# Substitutions in a nanobody against a DUF4177 protein

The starting design is a nanobody (VHH) whose three CDR loops lie against a DUF4177 domain-containing protein from Roseobacteraceae. All structures and binding effects here are computed, and none is measured.

Target sequence: MKQFENEVMTFKNGSARDGVKMRDTLSELGLAGWEVVSVVPCDLGSRELMVFLKRELDEAAASQEDAA

Starting design: QVQLQESGGGLVQAGGSLRLSCAASGNTRNIIVMGWYRQAPGKERELVASISLRGITKYADSVKGRFTISRDNAKNTVYLQMNSLKPEDTAVYYCAAANVRRLTIYDLKEEDYDYWGQGTQVTVSS

Backbone model:
Amino acid sequence: MKQFENEVMTFKNGSARDGVKMRDTLSELGLAGWEVVSVVPCDLGSRELMVFLKRELDEAAASQEDAA
Amino acid sequence: QVQLQESGGGLVQAGGSLRLSCAASGNTRNIIVMGWYRQAPGKERELVASISLRGITKYADSVKGRFTISRDNAKNTVYLQMNSLKPEDTAVYYCAAANVRRLTIYDLKEEDYDYWGQGTQVTVSS
Repeated sequence: MKQFENEVMTFKNGSARDGVKMRDTLSELGLAGWEVVSVVPCDLGSRELMVFLKRELDEAAASQEDAA
Repeated sequence: QVQLQESGGGLVQAGGSLRLSCAASGNTRNIIVMGWYRQAPGKERELVASISLRGITKYADSVKGRFTISRDNAKNTVYLQMNSLKPEDTAVYYCAAANVRRLTIYDLKEEDYDYWGQGTQVTVSS
């Protein structure tokens, strides 16, 4: 049975520079196995974006889950 | 739980070179950024270099052109090649790693690093 872990992260969205930082961060997360599920604005101006991500749970990593 | 183990420190004459290594073990799936900090006696700990999974690097101005950070993702190991060493580079060098909970790889501060090594002494004699 496929199991997933989930994360929710927020990103600034006030400038073109913010967009580059977001792209690069999401690209790093992709290499770590995180897939973007959805993106929603946190406010009417969309100055911050809430990003929902999932990653397939690794059986070995699940047994070693970080308690921090 | 992640453990970081540094190696490669020591005593070297000015102008010489050293190569530091830091191996990460444990639950390393969440490590996005690894890097090196250093602390000289009486000084605050400062970033030396960092590297992301994609290979995006950042260096302190004082080491640019002399130090090179690299990463072997298969071995979960980061390296710091230190060339043209100066007495001012004398410090304890700490390996550090930051997990996926960080919002951005470009704005990481010292407090954003979740895991730290014990440190390895680098002494550069004049």

Numbering runs sequentially along each chain, without an antibody numbering scheme. The binder sits mainly on a target helix running through Lys21, Asp24, Glu28 and Leu31. In CDR2, Ser52 and the backbones of Leu53 and Arg54 hydrogen-bond to target Glu28, while Arg54 forms a salt bridge with target Asp24.

In CDR3, Val100 rests on target Leu29 and Trp34, Tyr106 hydrogen-bonds to target Asp24, and Asp107 pairs with target Lys21. In CDR1, Ile32 lies against target Glu28, and Arg29 and Asn30 reach Arg55 on a target strand.

Each design modifies the working design, meaning the best so far, and is compared with it. Substitutions are always in the binder.

## Asn30Lys/Ser52Pro

With Asn30Lys/Ser52Pro, predicted binding falls sharply. The variant cannot be placed reliably, so any explanation rests on the old contacts. Lysine puts a positive charge where Asn30 hydrogen-bonds to target Arg55, and proline lacks the hydroxyl that Ser52 offers target Glu28. Either could be responsible.

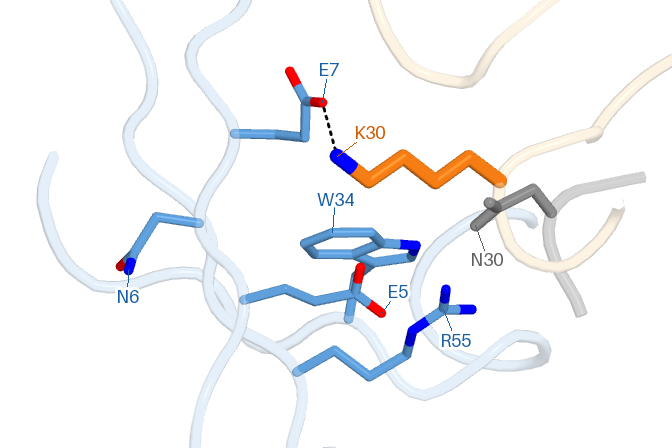
Asn30Lys near target Glu5, Trp34 and Arg55, with the old side chain gray, the new one orange and target residues blue. The close-ups each come from a single predicted structure, whose polar contacts are dashed; a bond that most other predictions lack is treated as absent in the text.

## Asn27Phe/Arg29Asn/Leu53Val/Arg54Tyr

In silico, Asn27Phe/Arg29Asn/Leu53Val/Arg54Tyr should greatly lower affinity. No dependable binding geometry emerges. Tyrosine cannot reproduce the Arg54 salt bridge to target Asp24, and the shorter residues at 29 and 53 may fall short of target Glu56 and Leu31. These effects cannot be separated.

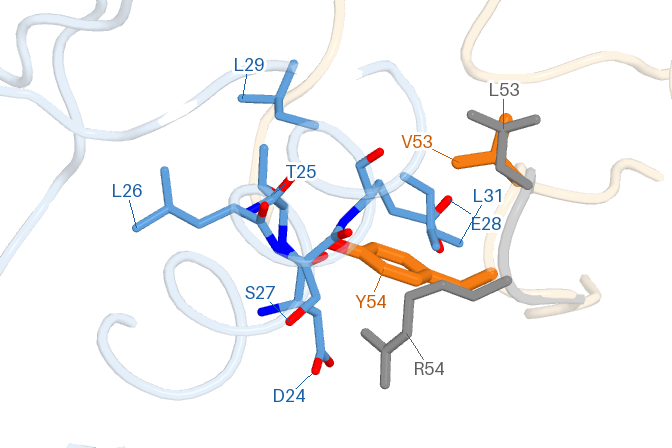
Arg54Tyr and Leu53Val, laid onto the earlier pose, beside target Asp24, Glu28 and Leu31.

## Val100Pro

The Val100Pro variant is predicted to bind far more strongly and becomes the working design. Proline actually gives up valine's packing on target Leu29 and Trp34, and only grazes target Met9.

The gains lie elsewhere: binder Ile32 meets target Leu29, Ile56 meets target Asp24, and the Asn27 backbone hydrogen-bonds to target Gln64, although Leu53 leaves target Ala32. Proline restricts the backbone, so it may hold CDR3 in a shape that seats the other loops better.

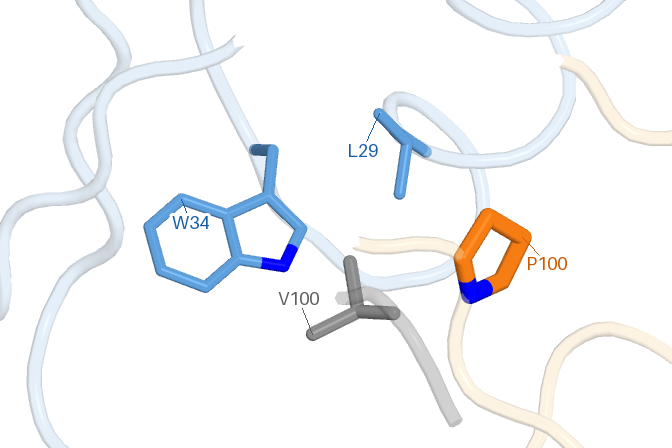
Val100Pro beside target Leu29 and Trp34.

## Pro100Trp

Given Pro100Trp, the model expects diminished binding, and proline stays. Tryptophan covers target Glu7, Met9, Leu29 and Trp34, but the recent contacts of binder Ile32 and Ile56 disappear, along with Ser52's packing on target Glu28. Filling this patch from position 100 seems to disturb the wider fit.

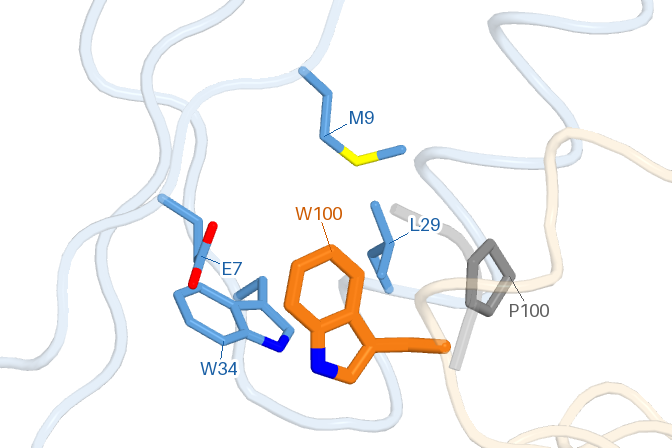
Pro100Trp among target Glu7, Met9, Leu29 and Trp34.

## Asn27Gly/Ser52Ala/Pro100Thr/Tyr115Met

Relative to the working design, Asn27Gly/Ser52Ala/Pro100Thr/Tyr115Met makes a much poorer predicted binder. Gly27 loses target Gln64, Ala52 cannot hydrogen-bond to target Glu28, and binder Thr104 and Asp107 lose their contacts with target Lys21. Position 115 stays clear of the target. Removing proline may also loosen CDR3, but no single cause is isolated.

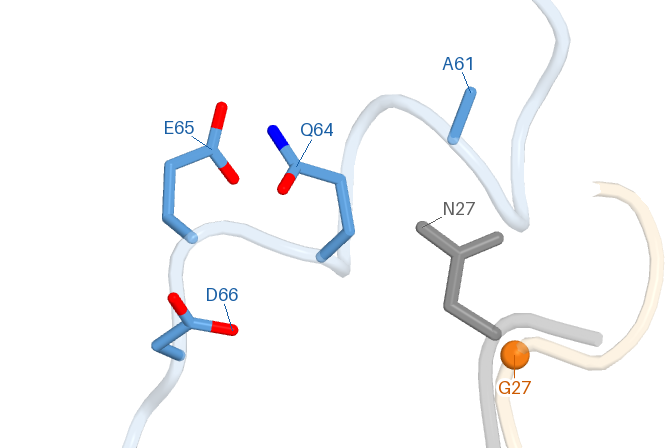
Asn27Gly near target Gln64, Glu65 and Asp66.

## Pro100Gly/Tyr106Phe

For Pro100Gly/Tyr106Phe, predicted binding moves steeply downward. Phenylalanine still lies on target Lys21 and Asp24 but has no hydroxyl to bond with the aspartate. Glycine makes only glancing contact and allows much more backbone freedom than proline. Both plausibly contribute.

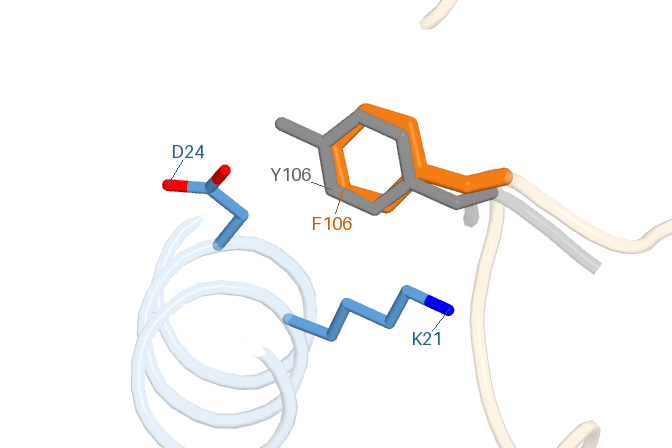
Tyr106Phe beside target Lys21 and Asp24.

## Thr104Asp

In silico, Thr104Asp should lower affinity. Threonine sits against target Phe11 and Lys21, and aspartate trades that packing for a salt bridge to the lysine. Meanwhile, binder Asp107 loses its own bridge to that residue, and the Ile105 backbone loses a hydrogen bond to target Thr25. The new charge appears to compete for a partner that is already engaged.

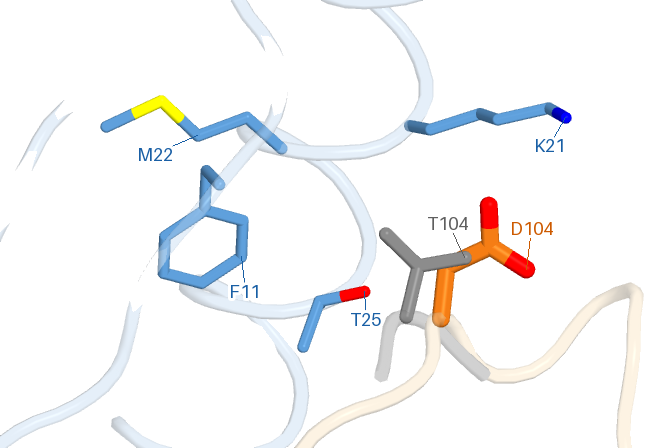
Thr104Asp near target Phe11, Lys21 and Thr25.

## Leu53Ile/Leu103Val

The Leu53Ile/Leu103Val variant is a stronger predicted binder, and both substitutions carry forward. Ile53 keeps the backbone hydrogen bond to target Glu28 and the packing on target Leu31. Val103 skims target Met9 but no longer Thr25, and binder Asn27 loses its bond to target Gln64. These contacts do not explain the gain.

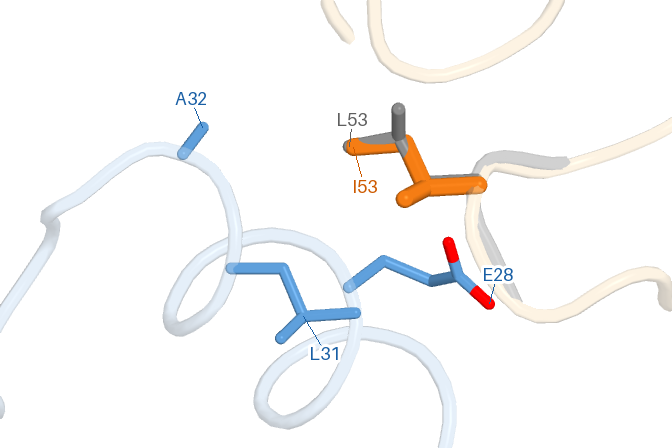
Leu53Ile beside target Glu28, Leu31 and Ala32.

## Ser52Thr

Given Ser52Thr, the model expects essentially unaltered binding, so serine stays. Threonine keeps a hydroxyl, and with it the hydrogen bond to target Glu28, while binder Ile105 settles against target Asp24. The extra methyl group appears to be tolerated.

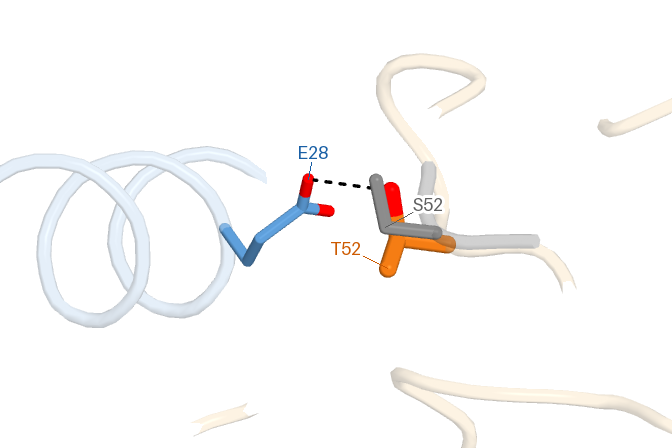
Ser52Thr beside target Glu28.

## Ile53Leu/Arg101Leu

Relative to the working design, Ile53Leu/Arg101Leu makes a roughly equivalent predicted binder and is set aside. Position 53 keeps its contacts. Arg101 only brushes target Glu7, Val8 and Met9, whereas leucine nestles against target Glu7, Leu29 and Trp34. That largely nonpolar patch should suit leucine, though reversing the substitution at 53 could mask a benefit.

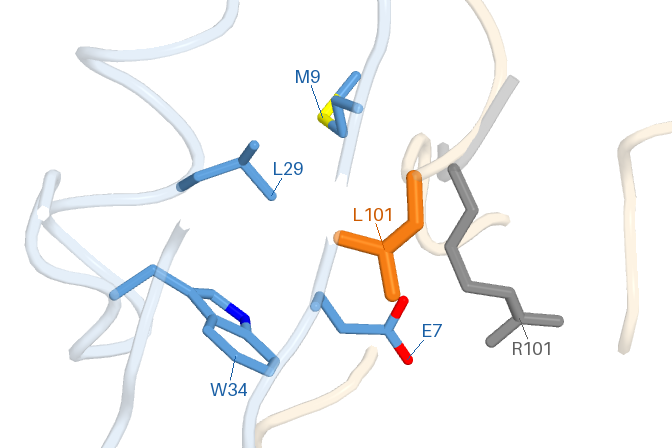
Arg101Leu among target Glu7, Met9, Leu29 and Trp34.

## Ile32Val/Tyr106Met

With Ile32Val/Tyr106Met, predicted binding drops markedly. The shorter Val32 retains target Glu28 but loses Leu29. Met106 retains target Lys21 but loses both packing and hydrogen bonding with Asp24. Each substitution thins the contact with the helix, and they may share the blame.

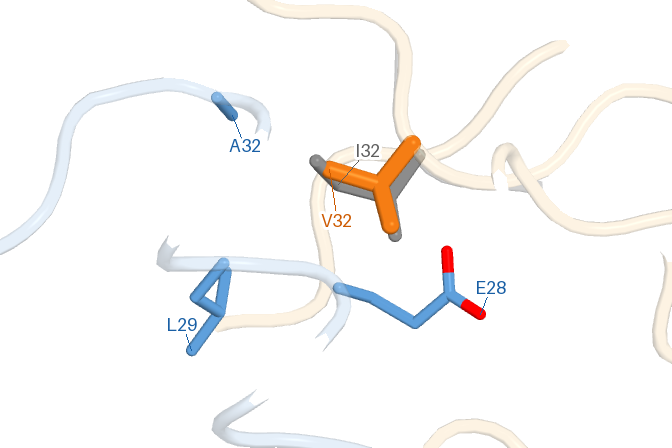
Ile32Val near target Glu28, Leu29 and Ala32.

## Arg29Lys/Asn30Trp/Ile56His/Tyr106His

In silico, Arg29Lys/Asn30Trp/Ile56His/Tyr106His should weaken affinity greatly. Trp30 gains target Glu5 and Trp34 but gives up the hydrogen bond to Arg55, and Lys29 loses target Glu56 and Asp58.

His106 still hydrogen-bonds to target Asp24, but neither histidine packs against it, and binder Arg54 loses its salt bridge there. The thinner support around this aspartate may outweigh what tryptophan adds.

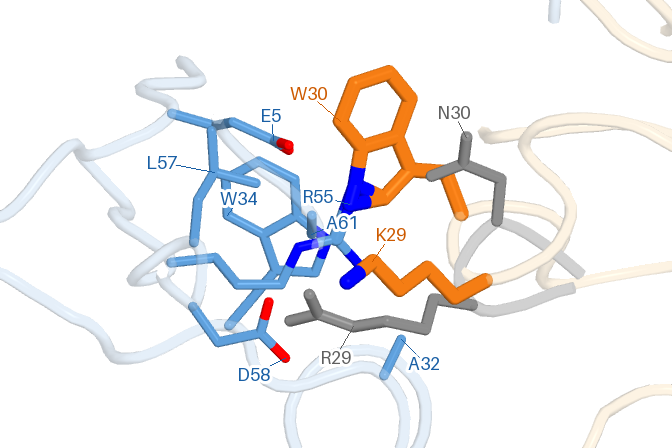
Arg29Lys and Asn30Trp near target Glu5, Trp34, Arg55 and Asp58.

## Arg29Asn/Ser52Asp/Ile53Tyr/Pro100Lys

The Arg29Asn/Ser52Asp/Ile53Tyr/Pro100Lys variant is predicted to be a far weaker binder. Its placement is uncertain. Asp52 would face the like charge of target Glu28, Tyr53 might crowd target Leu31, Asn29 shortens the reach toward target Glu56, and Lys100 removes the proline constraint. Any of these could contribute.

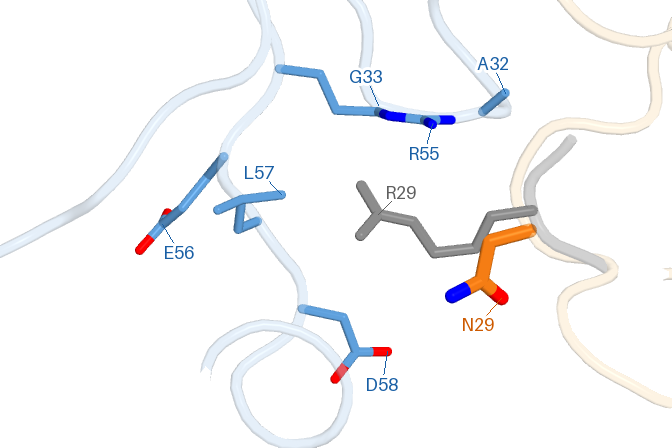
Arg29Asn, laid onto the earlier pose, near target Arg55, Glu56 and Asp58.

## Ile32Glu/Ile53Ala

Given Ile32Glu/Ile53Ala, the model expects severely diminished binding. It finds no convincing arrangement of the complex. Glutamate would bring a negative charge against target Glu28 and Leu29, while alanine is probably too small to cover target Leu31.

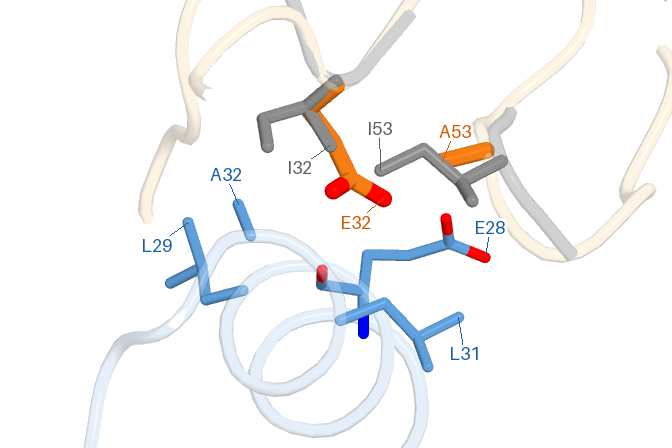
Ile32Glu and Ile53Ala, laid onto the earlier pose, beside target Glu28, Leu29, Leu31 and Ala32.

## Asn30Phe/Thr104Arg

Relative to the working design, Asn30Phe/Thr104Arg makes a far poorer predicted binder. Here too the docking is unresolved. Phenylalanine cannot replace asparagine's hydrogen bond to target Arg55, and arginine would put a long, positive side chain beside target Lys21.

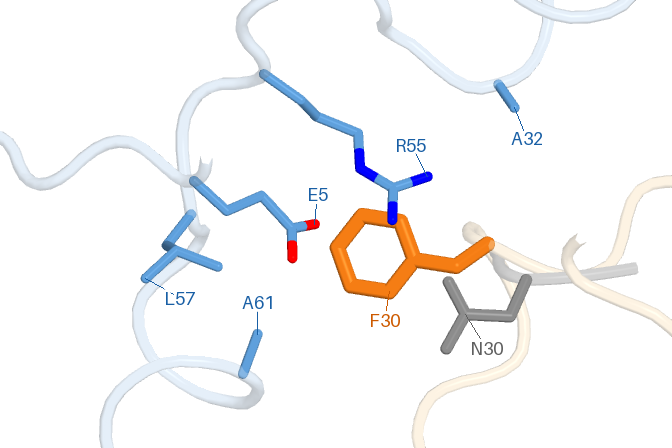
Asn30Phe near target Glu5, Ala32 and Arg55.

## Ile31Ala/Ser52Thr/Ile53Leu/Arg101Leu

For Ile31Ala/Ser52Thr/Ile53Leu/Arg101Leu, predicted binding moves upward, and this becomes the working design. Thr52 and Leu53 preserve the bonds to target Glu28, and Leu101 again covers target Glu7, Leu29 and Trp34. Binder Ile32, Pro100 and Ile105 add packing on target Ala32, Leu29 and Asp24, respectively.

Ser52Thr and Ile53Leu/Arg101Leu each make little predicted difference on their own. Position 31 has no lasting target contact before or after, so alanine may help indirectly by letting CDR1 settle. The gain could equally arise from the combination.

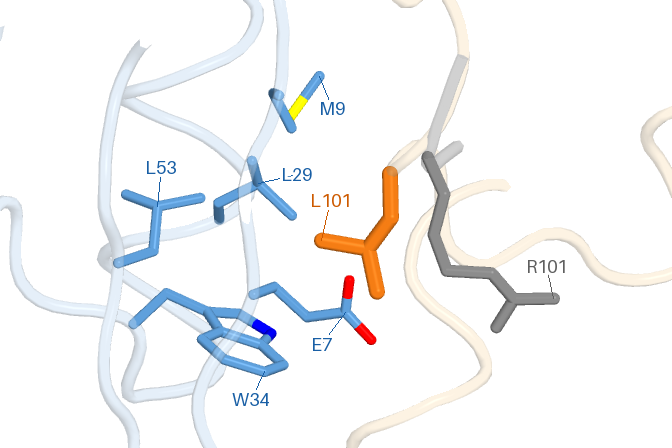
Arg101Leu among target Glu7, Met9, Leu29, Trp34 and Leu53.

## Arg29Pro

In silico, Arg29Pro should lower affinity, so arginine stays. Proline still touches target Arg55 and removes the like charge beside it, but cannot hydrogen-bond to the backbone of target Glu56. Binder Asn30 also loses its bond to target Arg55, and Ile56 and Pro100 lose packing. These losses seem to outweigh any relief from repulsion.

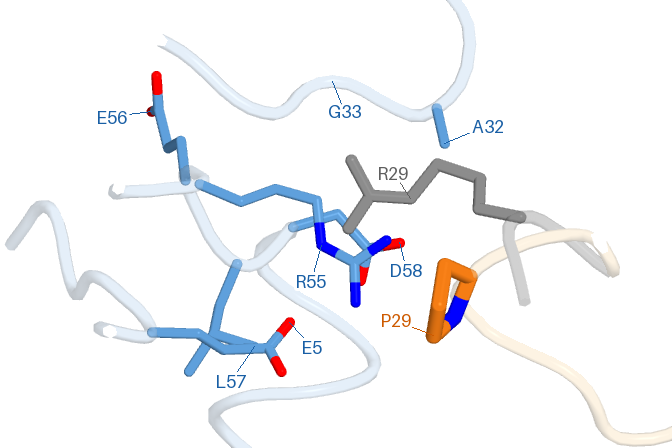
Arg29Pro near target Arg55, Glu56 and Asp58.

## The resulting design

The best design overall carries Ile31Ala/Ser52Thr/Val100Pro/Arg101Leu/Leu103Val, with position 53 back at its original leucine. It is predicted to bind far better than the start, and its interface is modelled with confidence.

Final sequence: QVQLQESGGGLVQAGGSLRLSCAASGNTRNAIVMGWYRQAPGKERELVASITLRGITKYADSVKGRFTISRDNAKNTVYLQMNSLKPEDTAVYYCAAANPLRVTIYDLKEEDYDYWGQGTQVTVSS

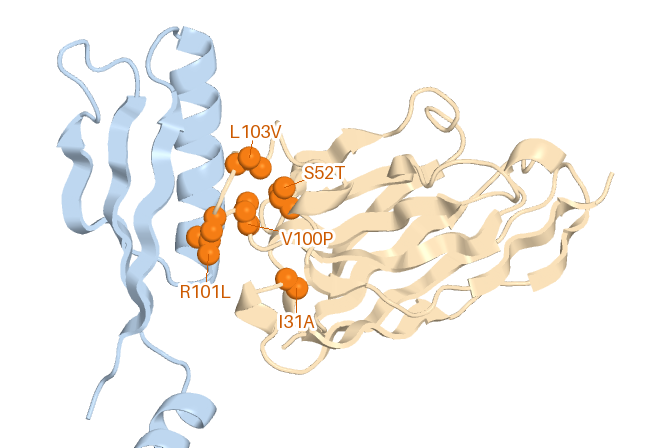
The whole final complex, with the target pale blue, the binder pale orange and side chains that differ from the start as orange spheres.

## What this target wants from a binder

The predictions favor polar partners along the target helix. Target Glu28 takes a small hydroxyl side chain at binder position 52 and backbone hydrogen bonds from 53 and 54. Target Asp24 pairs with binder Arg54 and Tyr106, and target Lys21 with binder Asp107, beside a neutral Thr104.

Around these, they favor aliphatic packing: isoleucine at binder position 32 and leucine or isoleucine at 53. Leucine at 101 fits over target Leu29 and Trp34, though its separate benefit is unproven. Binder Arg29 and Asn30 secure the edge at target Arg55 and Glu56. The clearest single preference is proline at binder position 100, probably for loop shape.

The predictions discourage tryptophan at binder position 100, aspartate at 104 and proline at 29. With less certainty, because the substitutions come in groups, they also discourage acidic residues facing target Glu28 and replacement of binder Asn30, Arg54 or Tyr106. A new contact deserves weighing against whatever it displaces elsewhere.